Scientist: The target is [ribosomal protein bS18]-alanine N-acetyltransferase from Burkholderiales, with this sequence: MSLPATPQLRWSALRVDDLDALLAVENQCYSHPWTRGNFIDSMAMGYAMQLLWVDEALIGYFVAMQGVDELHLLNITVNPQHQRQGWAKVLLEQLRSWAVSVRAQAIWLEVRISNLRAQQIYLQFGFESVGLRKRYYPVSHVEREDAMVMRYLLPTTP

The starting minibinder is: MEIDKEAAAERVRRRIREDPRFREQFGKFLRFILRLAERSRRGDYDHNAGKGLGYYILRIALGETLEELTPEHYRAAVELAERLLEFIEEEYP

Colleague: Every structure and every effect of a sequence change here is inferred from computational predictions, not measured.

Scientist: What do the binder substitutions R35F and T65D do to binding?

Colleague: Predicted binding becomes much stronger, making this the running best. In a binder loop, T65 only grazes target W108, whereas D65 rests against it and forms a salt bridge with target R133. Binder position 35, in helix 2, skims target D41 either way. The charge pair may help, but neither substitution is tested alone.

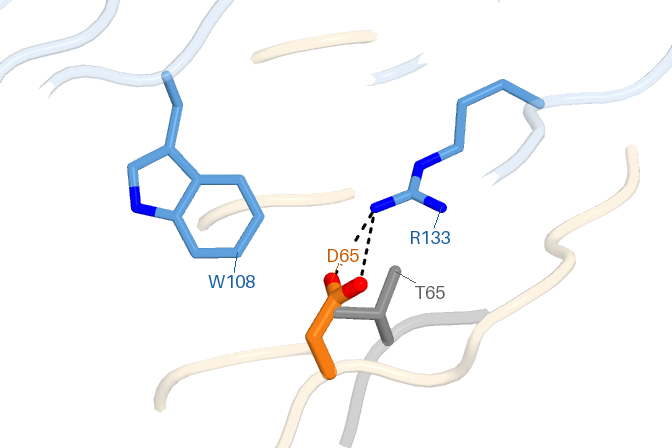
T65D beside target W108 and R133, with the old side chain gray, the new one orange and target residues blue. Dashes in these pictures mark polar contacts in a single prediction; the text goes by what most predictions agree on, which may be fewer bonds.

Scientist: Would a G52V variant bind less well than the running best?

Colleague: Yes, less well by prediction, so glycine stays. In binder helix 3, G52 makes a backbone hydrogen bond to target Y136. Valine trades that for packing against target H72 and L74, while helix 2 loses contacts with target D41, M45 and Q66. The added bulk may unsettle this particular arrangement.

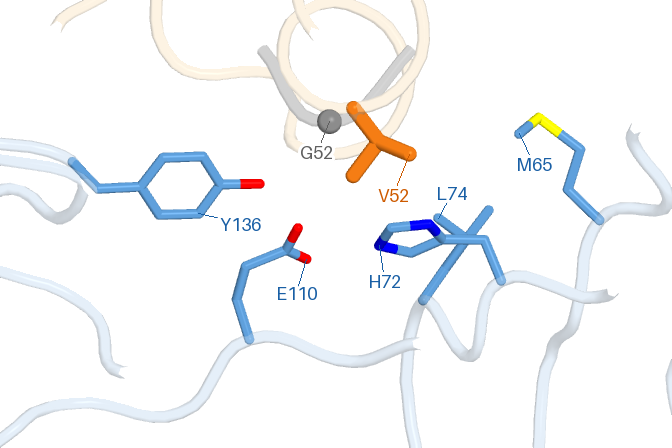
G52V with target H72, L74 and Y136.

Scientist: Do F32Q and N48P hurt binding?

Colleague: No, they are predicted to help, and both carry forward. In helix 2, Q32 keeps phenylalanine's contacts with target M45 and Y47 but exchanges D41 for M65. Binder position 48 leaves target Y136 and Y137 for W34 and N38 as the binder shifts. Proline may suit the start of helix 3, though the contributions cannot be separated.

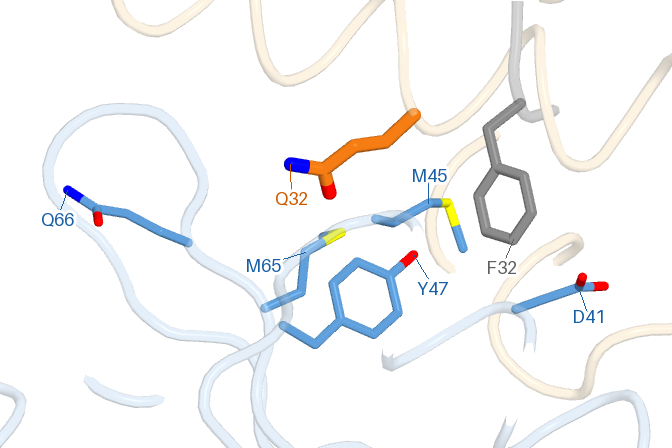
F32Q with target D41, M45, Y47 and M65.

Scientist: Does combining H47D and E68Y help or hurt?

Colleague: It hurts predicted binding, so both loop substitutions are dropped. Binder H47 lies against target W34 and hydrogen-bonds to S42 and the N38 backbone. Aspartate merely brushes target R144, and the binder repositions. Binder Y68 gives up a salt bridge with target R135 to lean on L132 and K134. Either loss could matter.

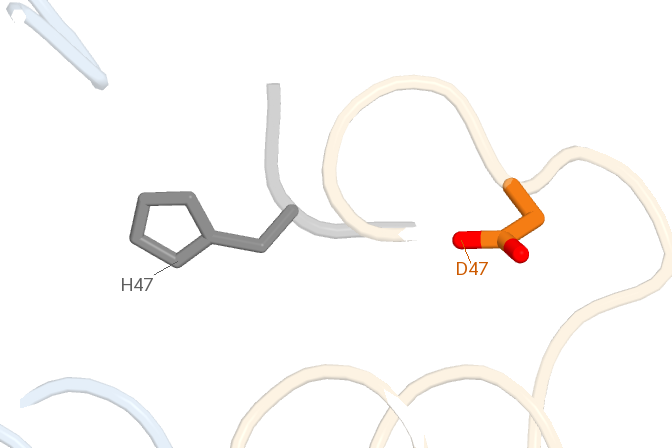
H47D, with the old binder overlaid on the new pose and no target residue near enough to draw.

Scientist: Is the effect of Y45R with G52V on affinity positive, negative or null?

Colleague: Positive in the prediction, giving a new running best. Binder loop residue Y45 hydrogen-bonds to target N38 and D41, while arginine rests on T35. Binder V52 again loses the bond to target Y136, now nestling against M65, H72 and L74. Since valine alone hurts in the earlier design, either R45 or the changed surroundings may make the difference.

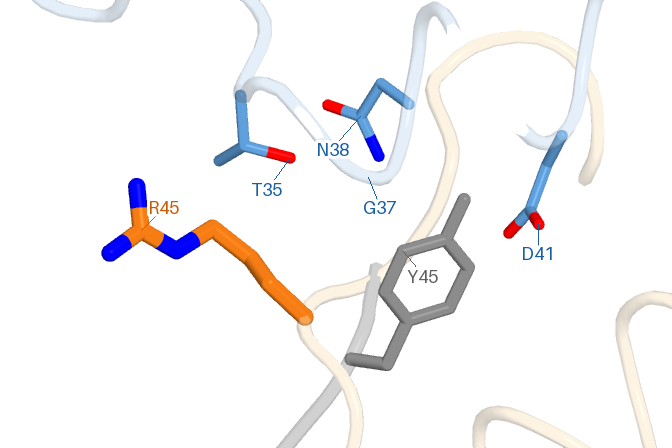
Y45R with target T35, N38 and D41.

Scientist: Would you expect R45N and H47L to destabilise the complex?

Colleague: Yes, I expect so, and neither is kept. Both positions lose steady contact: 45 with target T35, and 47 with target W34, N38, S42 and M45. Leucine cannot replace histidine's side-chain hydrogen bonds, which may be part of the cost.

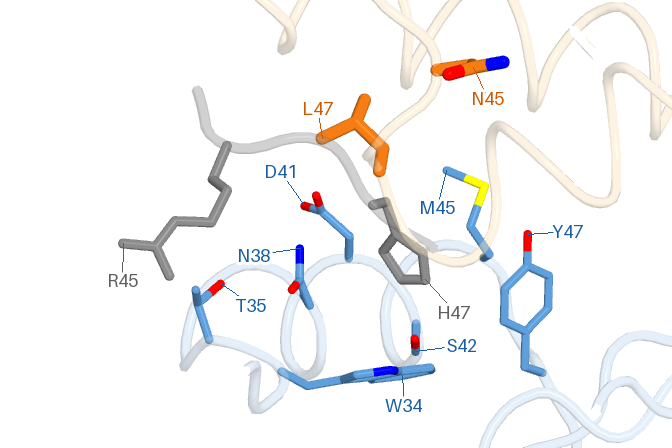
H47L and R45N with target W34, T35, N38 and S42.

Scientist: What consequence do R21T and E68Q have?

Colleague: Essentially none for predicted binding, so the running best stands. Threonine in helix 2 loses arginine's salt bridge to target D69, and binder position 68 moves from target K134 to L132. That salt bridge looks dispensable.

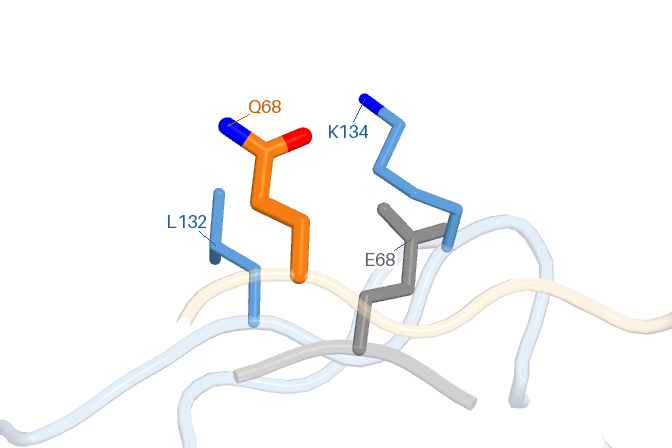
E68Q with target L132 and K134, the old binder overlaid on the new pose.

Scientist: Would a variant with F29H and Y55H bind less well?

Colleague: No, it is predicted to bind about as well, and is not adopted. In helix 2, H29 keeps phenylalanine's packing against target M65 and G67 and hydrogen-bonds to the Q66 backbone. In helix 3, the smaller H55 retains target R133 but loses Y136. A gain and a loss may cancel, or both may be minor.

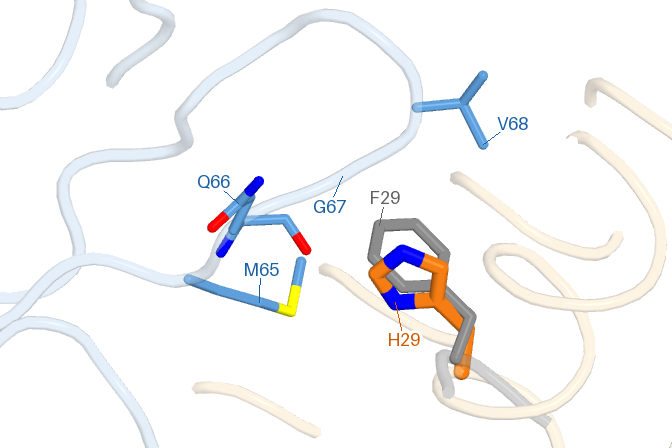
F29H with target M65, Q66 and G67.

Scientist: Do R45Q and Y56T hurt binding?

Colleague: No, computed binding is essentially unchanged, and the running best stays. Binder Q45 still meets target T35. In helix 3, Y56 hydrogen-bonds to target E70, which the short threonine hardly reaches. New contacts elsewhere, including binder R59 against target W108, may compensate.

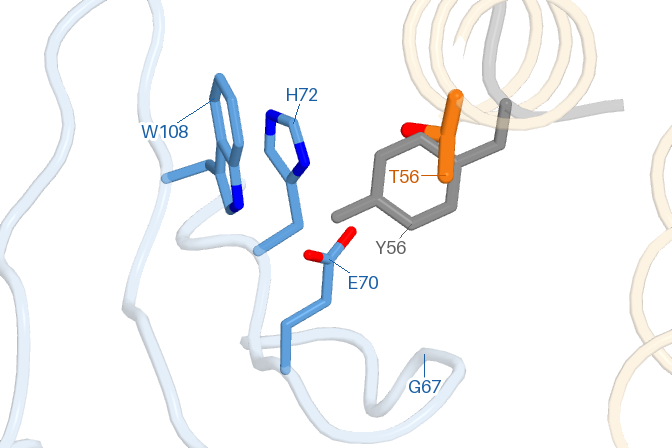
Y56T with target E70, H72 and W108.

Scientist: Does F29N help or hurt in this round?

Colleague: It helps predicted binding and joins the running best. Phenylalanine's packing across target M65, Q66 and G67 gives way to a hydrogen bond with the Q66 backbone. Binder Q25 also gains a bond to that backbone and settles against target Q66 and G67. A small amide plausibly suits this strand's available backbone groups while leaving its neighbour room.

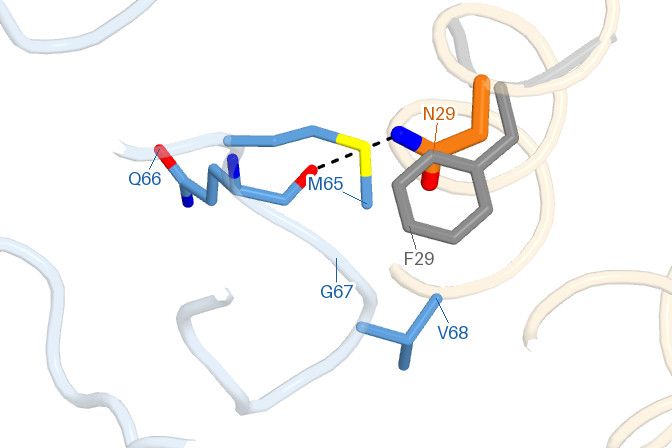
F29N with target M65, Q66, G67 and V68.

Scientist: Is F26P positive, negative or neutral for affinity?

Colleague: Strongly negative, as modelled, so phenylalanine stays. Binder F26 only grazes target V68, and proline actually touches it more. However, binder N29 loses its bond to target Q66, and binder D65 its bridge to target R133. Proline lacks a backbone NH and may distort helix 2, or the ring may be needed to support the binder's fold.

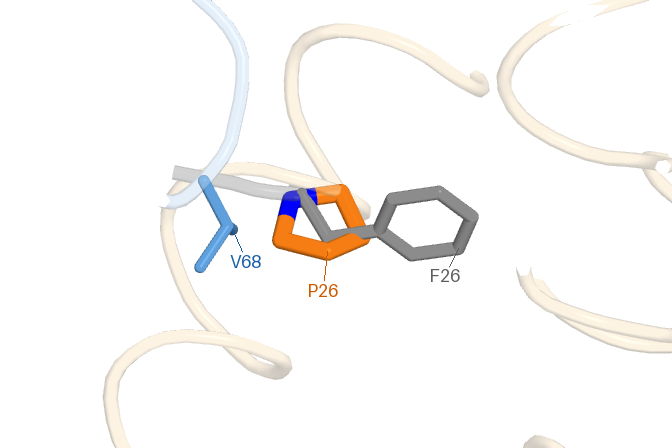
F26P with target V68.

Scientist: Would you expect Q32D and H47N to destabilise the complex?

Colleague: No, predicted stability stays about the same, and neither carries forward. Binder D32 keeps the packing against target M45 and Y47 and adds a hydrogen bond to the latter. Binder N47 replaces histidine's network around target N38 and S42 with a hydrogen bond to D41. Alternative polar contacts may therefore suffice.

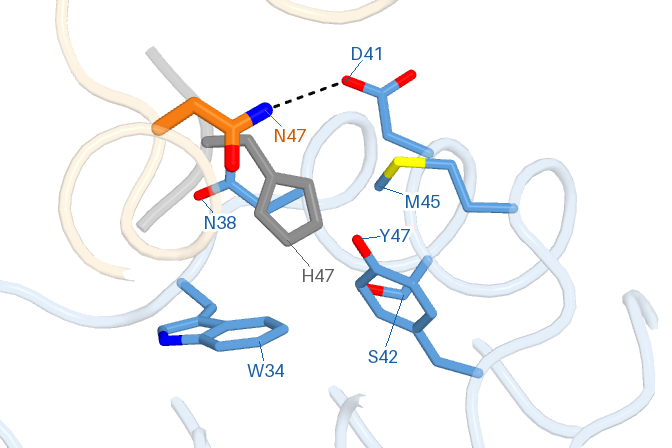
H47N with target W34, N38, D41 and S42.

Scientist: What happens to binding with N29Q and Q32Y?

Colleague: It is predicted to weaken, so the running best stands. Binder Q29 keeps the bond to target Q66 and reaches M65. Binder Y32 keeps target M45 and Y47, adding a bond to the M45 backbone. But binder Q25 and Y56 lose packing against target Q66 and H72 respectively, so the larger side chains may displace neighbours.

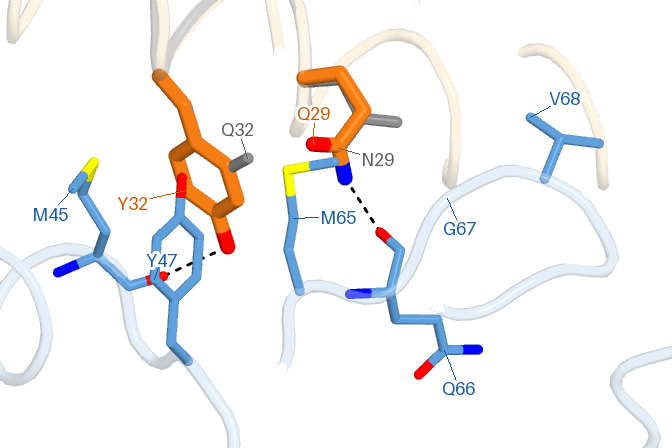
Q32Y and N29Q with target M45, Y47, M65 and Q66.

Scientist: Would the D65Q variant bind less well?

Colleague: No, about as well by prediction, and aspartate stays. Glutamine exchanges the salt bridge with target R133 for packing against W108, and binder L66 loses its backbone bond to that arginine. Negative charge appears optional here.

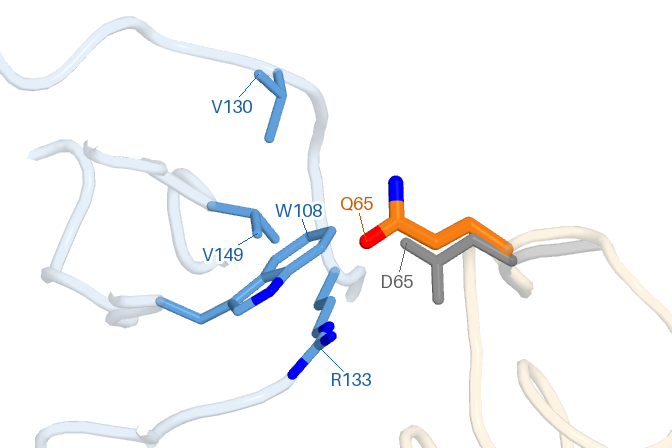
D65Q with target W108 and R133.

Scientist: Do F35Y and D65L hurt binding?

Colleague: No, modelled binding hardly changes, and neither is kept. Binder Y35 preserves phenylalanine's packing against target D41 and M45, adding a hydrogen bond to D41. Binder L65, like glutamine, swaps the bridge to target R133 for contact with W108, again suggesting that packing can stand in for charge.

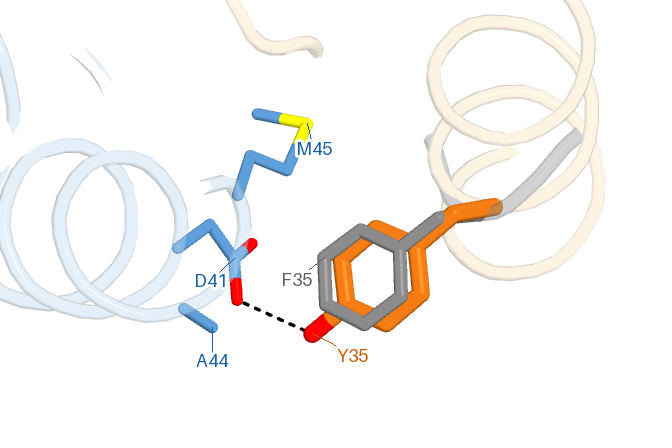
F35Y with target D41, A44 and M45.

Scientist: Do F26N and E68L help or hurt?

Colleague: They hurt predicted binding badly and are dropped. Binder N26 skims target V68 just as phenylalanine does, while binder L68 loosens the contact with target K134. Farther away, binder H47 loses target W34 and N38. The local contacts don't explain so large a fall, though a structural role for F26 would fit both rounds that replace it.

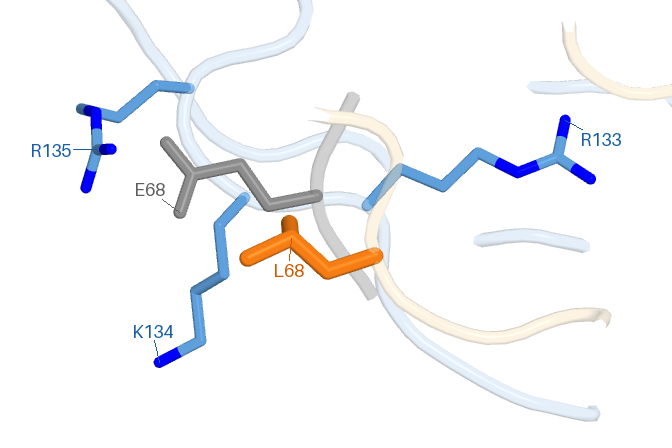
E68L with target R133, K134 and R135.

Scientist: Which design is best overall?

Colleague: The one carrying F29N, F32Q, R35F, Y45R, N48P, G52V and T65D, predicted to bind far better than the start: MEIDKEAAAERVRRRIREDPRFREQFGKNLRQILFLAERSRRGDRDHPAGKVLGYYILRIALGEDLEELTPEHYRAAVELAERLLEFIEEEYP

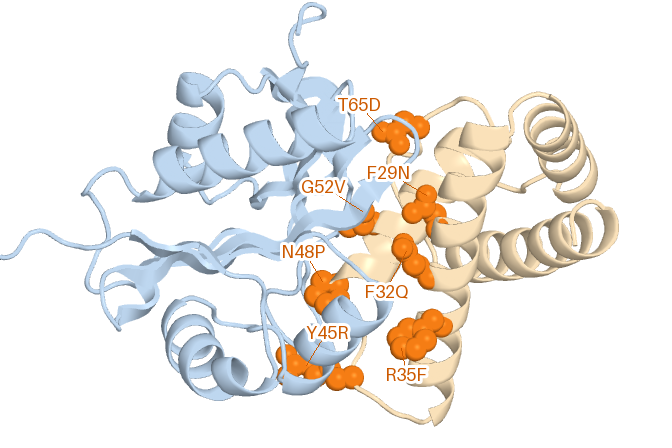
The final complex, with the target pale blue, the binder pale orange and side chains that differ from the start as orange spheres.

Scientist: What does this target want from a binder?

Colleague: Along helix 2, the predictions favor amides at 25 and 29 that bond to the target's Q66 backbone, with N29 the only gain isolated by a single substitution. Binder Q32, F35 and L36 cover target M45, and binder R39 pairs with target D41.

They also favor a neutral hydrogen-bonding residue at binder 47, with P48 beside it against target W34 and N38. From helix 3, V52, L53 and Y56 cover target M65, H72 and L74, although valine's value depends on context. Binder R59 pairs with target E70, and the following loop bonds through its backbone to target R133 and K134. Binder 65 accepts either a salt bridge or packing.

The predictions argue most strongly against replacing binder F26, despite its scant target contact. On evidence from paired substitutions only, they also disfavor aspartate or leucine at binder 47, and enlarging 29 and 32 together.